# Mutating a nanobody against a P-II nitrogen regulator

The starting design was a 114-residue nanobody aimed at a P-II family nitrogen regulator from Kiloniella laminariae. All structures and binding changes here were computed, not measured.

Target: MSDKKQPKLVVIITESVIETTLLTDLEVLGVKGFTISDVRGRGHRGTRAGEWGIDGNIRIEIVCGESLSDQILAFLEQKYYDNYAMITYCSDVSVIRPEKFLG

Starting nanobody: DVQLQESGGGLVQAGGSLRLSCAASGSGSGSFVTGWWRQAPGKEREFVARILNGEPTYLADSVKGRFTISIDSAENTLALQMNRLKPEDTAVYYCFALSWDLYWGQGTQVTVSS

Residues are numbered sequentially along each chain, not by an antibody scheme.

The nanobody sat across two target helices. On one, target V28 lay against the binder's framework W37 and CDR3 residues F96 and L102, while binder R50 hydrogen-bonded to the backbone of target L29. On the other, CDR2 residue L52 covered target Q71, A74, F75 and Q78, and CDR1 residue F32 met target Q78 and K79. A script chose the mutations, building each mutant on the best design so far, the incumbent.

## 1. F96W and W100I

F96W with W100I was a poorer predicted binder than the start. In CDR3, F96 had touched target V28, and W100 had rested against target K79. One ring grew and the other disappeared, but the mutant could not be placed reliably, leaving the cause open.

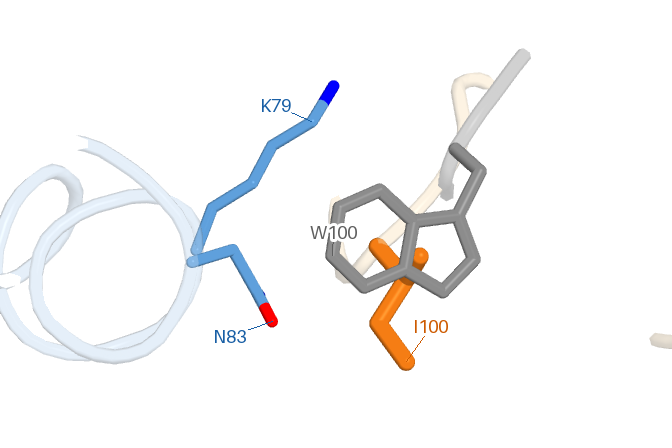
W100I near target K79 and N83, with the old side chain gray, the new one orange and target residues blue. In every panel, a dashed line is a polar contact in that particular model; a bond that most other predictions lack is treated as absent in the text.

## 2. L52F, F96V and L102M

L52F, F96V and L102M together were predicted to destabilize the complex. The first enlarged the side chain over target F75, while the others altered the cover of target V28. Its pose was uncertain, so no single mutation could be blamed.

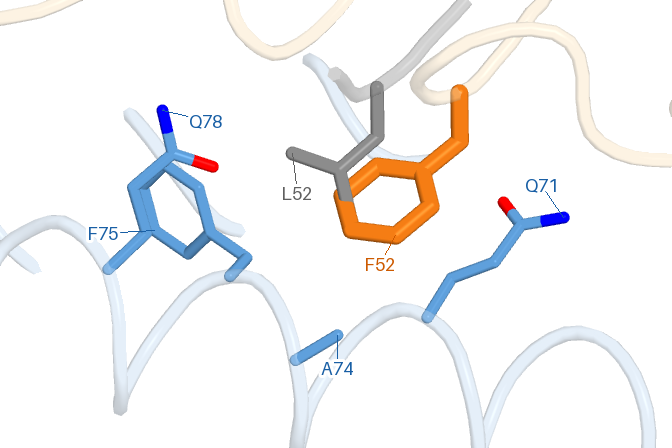
L52F with target Q71, A74, F75 and Q78.

## 3. F32Y, L52F and P56D

Combining F32Y, L52F and P56D brought a large predicted gain, and this mutant became the incumbent. Y32 kept target Q78 and K79 and added F75. F52 covered the same residues as leucine had, so aromatic rings now met target F75 from both CDR1 and CDR2. D56 touched target Q71, though without proline's backbone hydrogen bond.

Elsewhere, binder W100 reached target N83 and W104 reached V28, while W37 lost its hydrogen bond to the V28 backbone. Better aromatic packing was a plausible explanation, but the mutations shared the credit. L52F had also appeared in mutant 2, so its partners evidently mattered.

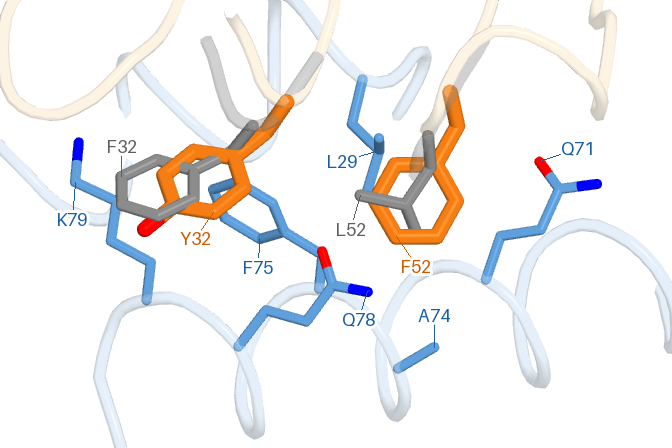
L52F and F32Y with target L29, Q71, A74, F75, Q78 and K79.

## 4. F52I and F96H

A large predicted loss followed F52I and F96H. The first removed the ring over target F75, and the second put a more polar ring where F96 had met V28. Either might have weakened nonpolar packing, though no dependable pose emerged.

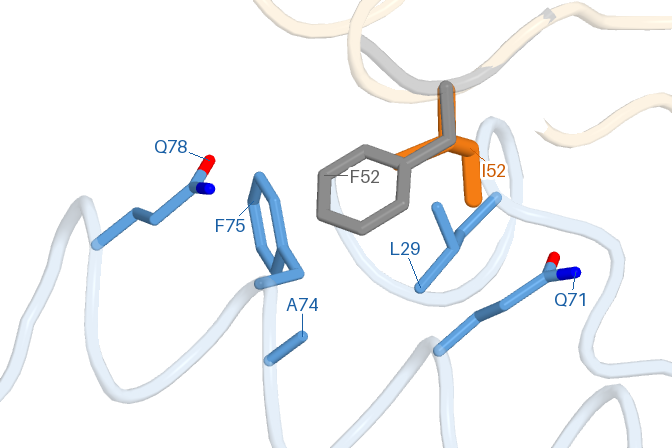
F52I laid onto the incumbent's pose, with target L29, Q71, A74, F75 and Q78.

## 5. Y32D, G54N and D56N

Y32D, G54N and D56N made a much poorer predicted binder, with no settled placement. Binder G54 had made no lasting contact, and D56N preserved side-chain size near target Q71. Aspartate seemed the likeliest problem, being a short, charged substitute for the ring against target F75.

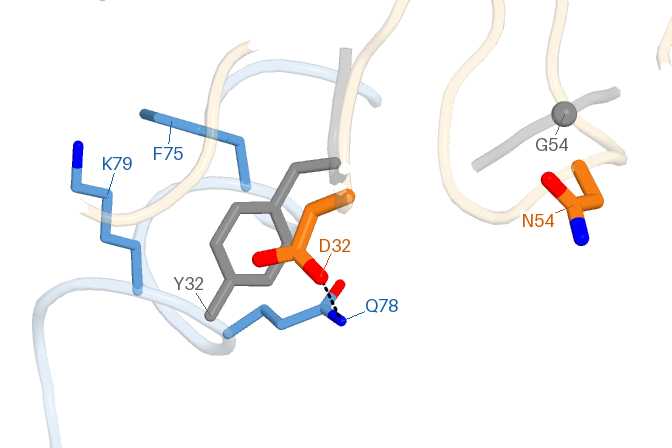
Y32D and G54N with target F75, Q78 and K79.

## 6. N53D, T57S and S99D

N53D, T57S and S99D were predicted to destabilize the complex severely. N53 had hydrogen-bonded to target Q78, T57 had grazed Q71, and the S99 backbone had bonded to K79. Adding acids near a lysine might sound attractive, but the model found no convincing arrangement.

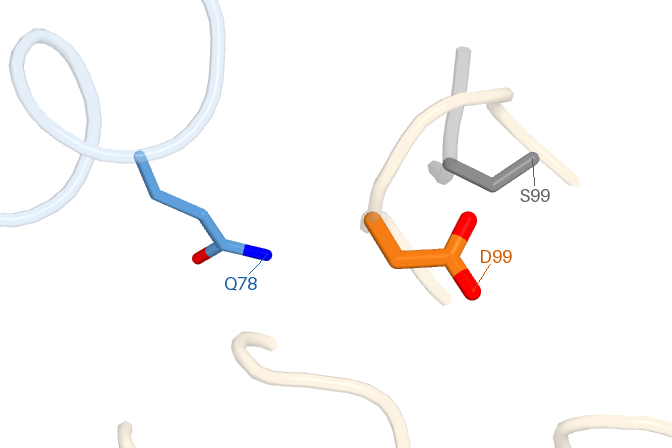
S99D with target Q78.

## 7. Y32G and F96D

Pairing Y32G with F96D produced a steep predicted loss. Glycine removed the side chain spanning target F75, Q78 and K79, and aspartate offered a charge to nonpolar V28. Both halves of the site probably suffered, although the pose was too uncertain to tell.

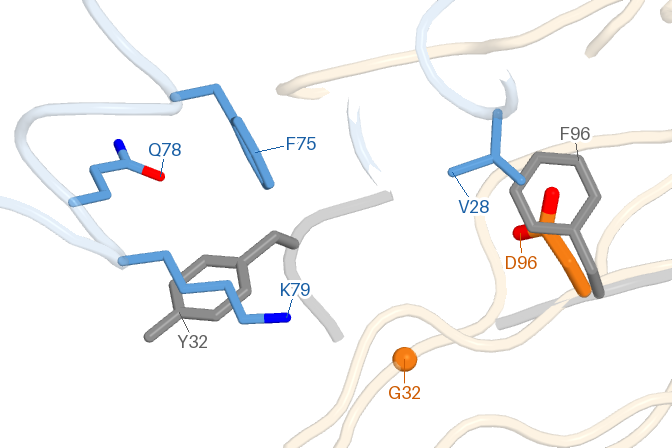
Y32G and F96D laid onto the incumbent's pose, with target V28, F75, Q78 and K79.

## 8. Y32E, F96R and L102I

With Y32E, F96R and L102I, predicted binding fell sharply. Charged residues replaced the rings against target F75 and V28, and another V28 neighbor changed its branching. Burying charge is costly, a possible explanation for a mutant whose position stayed unresolved.

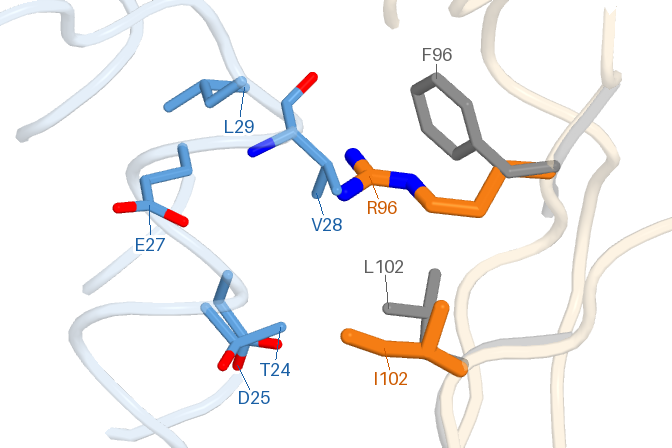
F96R and L102I laid onto the incumbent's pose, with target T24, D25, E27, V28 and L29.

## 9. Y58L and D101E

Y58L with D101E was a better predicted binder and took over as incumbent. In CDR2, L58 kept tyrosine's contact with target G30 but gave up L68. Neither acid at CDR3 position 101 engaged the target steadily. Binder L98 gained target V28, while V33 lost F75 and F52 lost Q78. The smaller leucine may have let the nanobody settle differently, but the contacts did not clearly explain the gain.

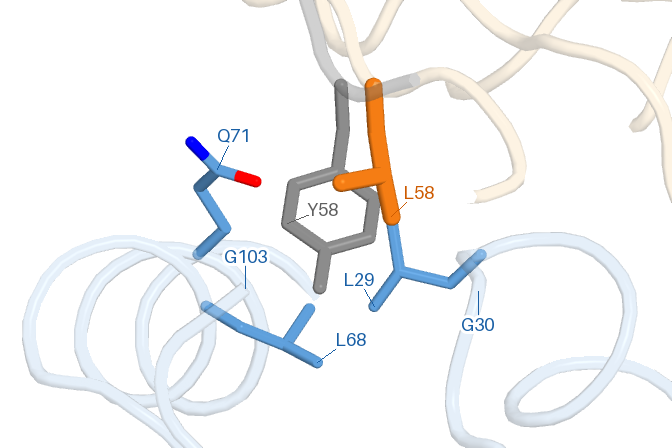
Y58L with target L29, G30, L68, Q71 and G103.

## 10. Y32R, V33F and R50E

Y32R, V33F and R50E led to a large predicted loss, without a trustworthy pose. Besides removing the tyrosine ring, they added bulk where V33 had met target L29. Glutamate also could not donate the side-chain hydrogen bonds that R50 had offered to target L29 and Q71.

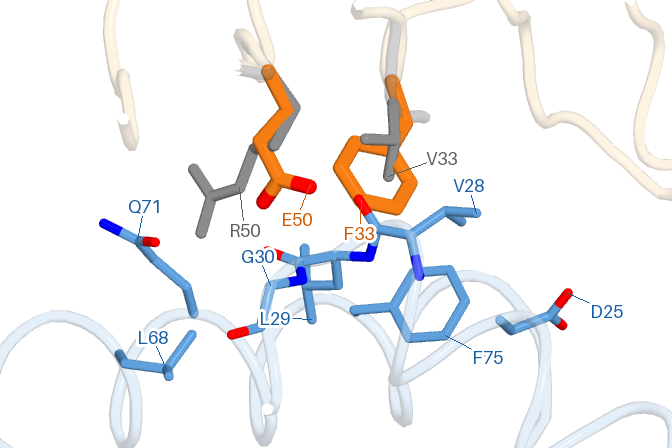
R50E and V33F laid onto the incumbent's pose, with target D25, V28, L29, G30, L68, Q71 and F75.

## 11. G30S and E55K

The binder mutations G30S and E55K left predicted binding about unchanged, and the incumbent stayed. Neither position held a steady contact before or after, which probably explained why even a charge reversal was tolerated. A new hydrogen bond from binder K64 to the target G103 backbone brought no evident benefit.

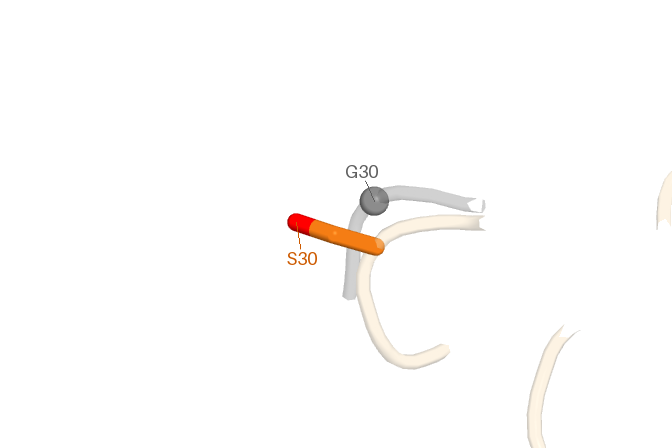
Binder G30S, with no target residue close enough to draw.

## 12. Y32E and L102D

Y32E and L102D were predicted to destabilize the complex greatly. The pose shifted, with E32 hydrogen-bonding to the target F75 backbone and to Q78. D102 gave up leucine's contact with target V28 and formed a salt bridge with K79, but also came close to the like-charged D25. Binder F52 lost target A74 and F75. The new polar bonds apparently could not repay the lost packing and the repulsion.

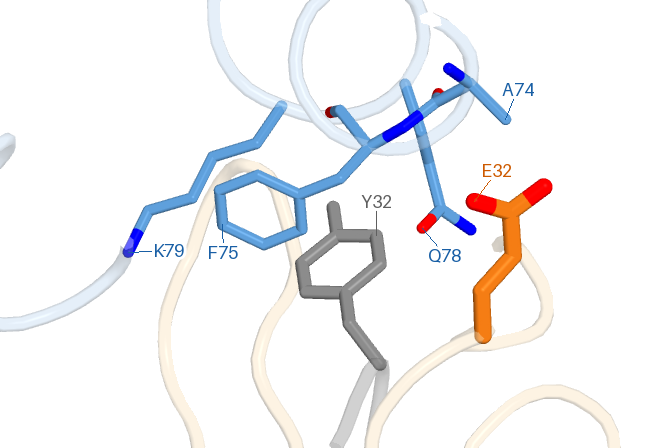
Y32E with target A74, F75, Q78 and K79.

## 13. F52L, D56S and F96L

F52L, D56S and F96L gave a predicted loss. L52 still touched target Q71 and F75, but not L29 or A74, which F52 had been reaching. S56 kept target Q71 and L96 kept V28, although binder W37 lost V28 and V33 moved off L29 toward V28 and F75. The leucines may have filled the interface less completely than the rings.

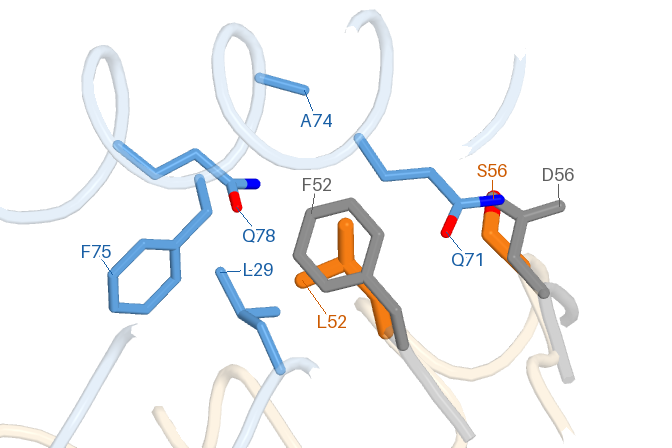
F52L and D56S with target L29, Q71, A74, F75 and Q78.

## 14. S29T and G30S

S29T and G30S, both in the binder's CDR1, were essentially neutral for predicted binding and were not kept. Old and new residues alike made no lasting target contact, suggesting that this stretch had room for small changes.

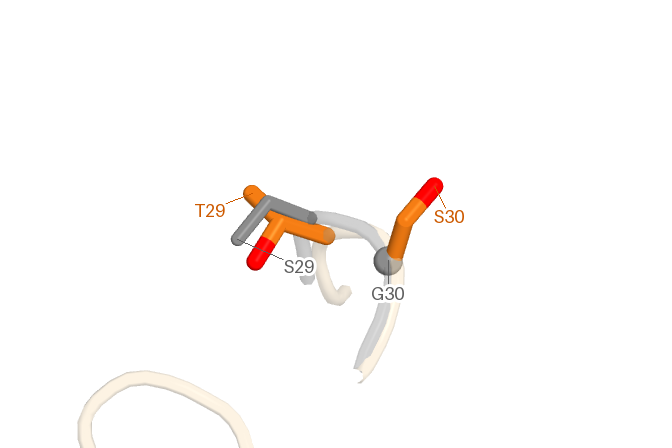
Binder S29T and G30S, with no target residue near enough to show.

## 15. V33T, D56I and L102Y

The mutant carrying V33T, D56I and L102Y was a far poorer predicted binder. It brought hydroxyl groups to positions facing nonpolar target L29 and V28, and a greasy side chain to the one beside polar Q71. These were possible mismatches, but no reliable structure confirmed them.

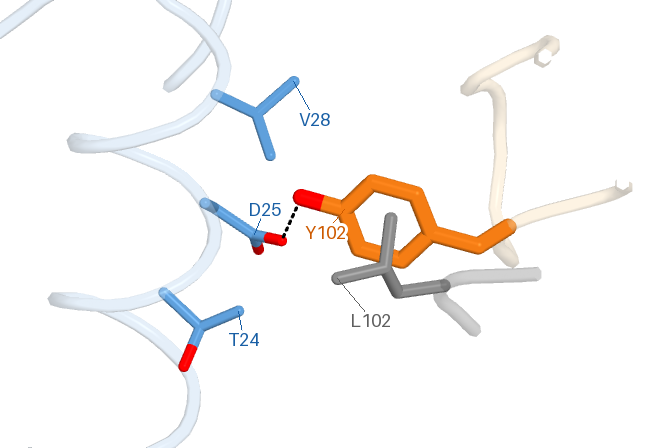
L102Y with target T24, D25 and V28.

## 16. R50Q and N53T

R50Q with N53T caused a large predicted loss. Yet Q50 preserved arginine's hydrogen bonds to target Q71 and the L29 backbone, and T53 gave up only a glancing contact with Q78. Around them, binder F52 lost target L29, L58 traded G30 for L68, and L98 lost V28, while W37 and D56 gained hydrogen bonds. Arginine's length or charge may have mattered, but the contacts did not account for so large a drop.

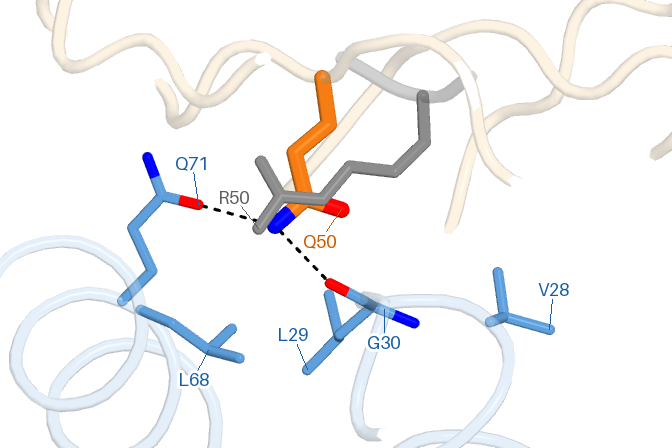
R50Q with target V28, L29, G30, L68 and Q71.

## 17. R50K, D56E and S99T

R50K, D56E and S99T were predicted to destabilize the complex markedly, and the pose was undetermined. All were conservative swaps, at positions facing target L29, Q71 and K79. Lysine kept the charge but lacked arginine's broad hydrogen-bonding tip, so charge alone may not have sufficed.

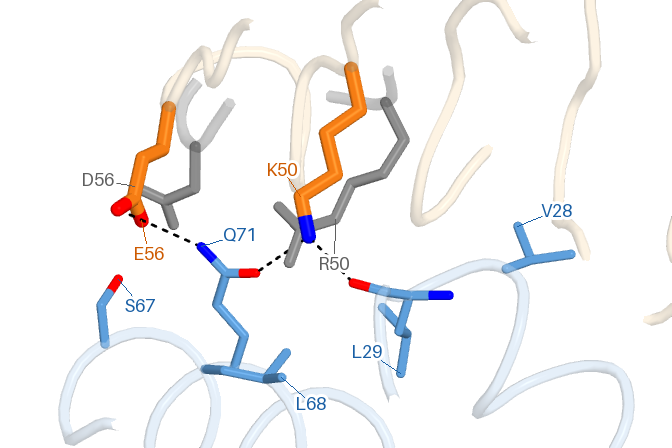
R50K and D56E with target V28, L29, S67, L68 and Q71.

## 18. Y32F, F52L and D56P

Reverting to the starting residues through Y32F, F52L and D56P brought a heavy predicted loss. No firm pose was found, but the result agreed with mutant 3: that trio, facing the target helix from Q71 to K79, still mattered alongside L58 and E101.

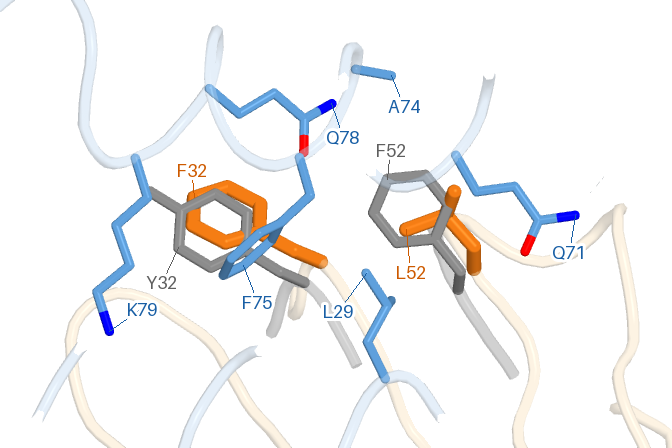
F52L and Y32F with target L29, Q71, A74, F75, Q78 and K79.

## 19. Y32H and F52M

Y32H and F52M made a poorer predicted binder. H32 only brushed target Q78, losing tyrosine's contacts with F75 and K79. M52 retained target Q71, A74 and F75 but not L29, and binder L98 lost V28. Binder V33 regained target F75, apparently too little to make up for the two rings.

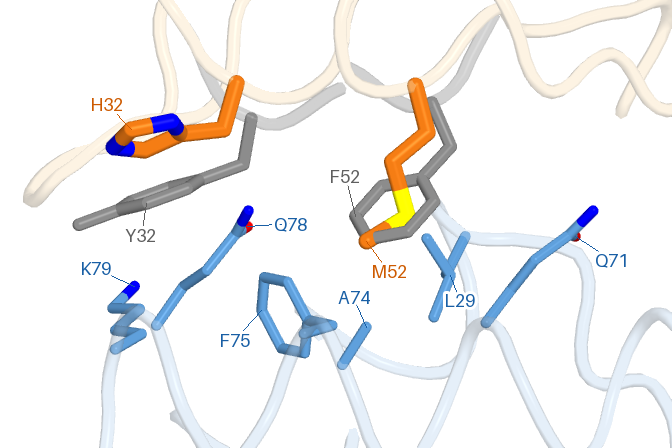
F52M and Y32H with target L29, Q71, A74, F75, Q78 and K79.

## What this target wants

The best design was mutant 9, carrying F32Y, L52F, P56D, Y58L and D101E. It was a far better predicted binder than the start, with a moderately confident interface.

Final nanobody: DVQLQESGGGLVQAGGSLRLSCAASGSGSGSYVTGWWRQAPGKEREFVARIFNGEDTLLADSVKGRFTISIDSAENTLALQMNRLKPEDTAVYYCFALSWELYWGQGTQVTVSS

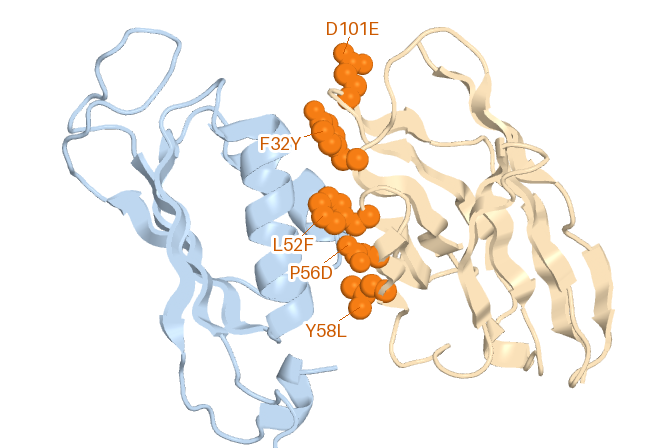
The final complex, with the target pale blue, the binder pale orange and side chains that differ from the start as orange spheres.

Every mutant combined mutations, so preferences at single positions remained inferences. The predictions favored large aromatic side chains around target F75, namely binder Y32 and F52, accompanied by D56 at target Q71. They also favored nonpolar cover for target V28 from binder W37, F96, L98, L102 and W104, with a compact V33 against L29. Every mutant that replaced F96 or L102 was a predicted loss.

Among polar contacts, the predictions favored keeping binder R50, which bonded to target Q71 and the L29 backbone. The final model also held target K79 through the backbones of binder S99 and W100, and paired binder D61 with target K32. Leucine at binder position 58 was favored alongside E101, while positions 29, 30 and 55 looked tolerant.

The changes the predictions disfavored were shrinking the rings at binder positions 32, 52 and 96, replacing R50 even with a close relative, and putting charges where target V28 and F75 had nonpolar partners.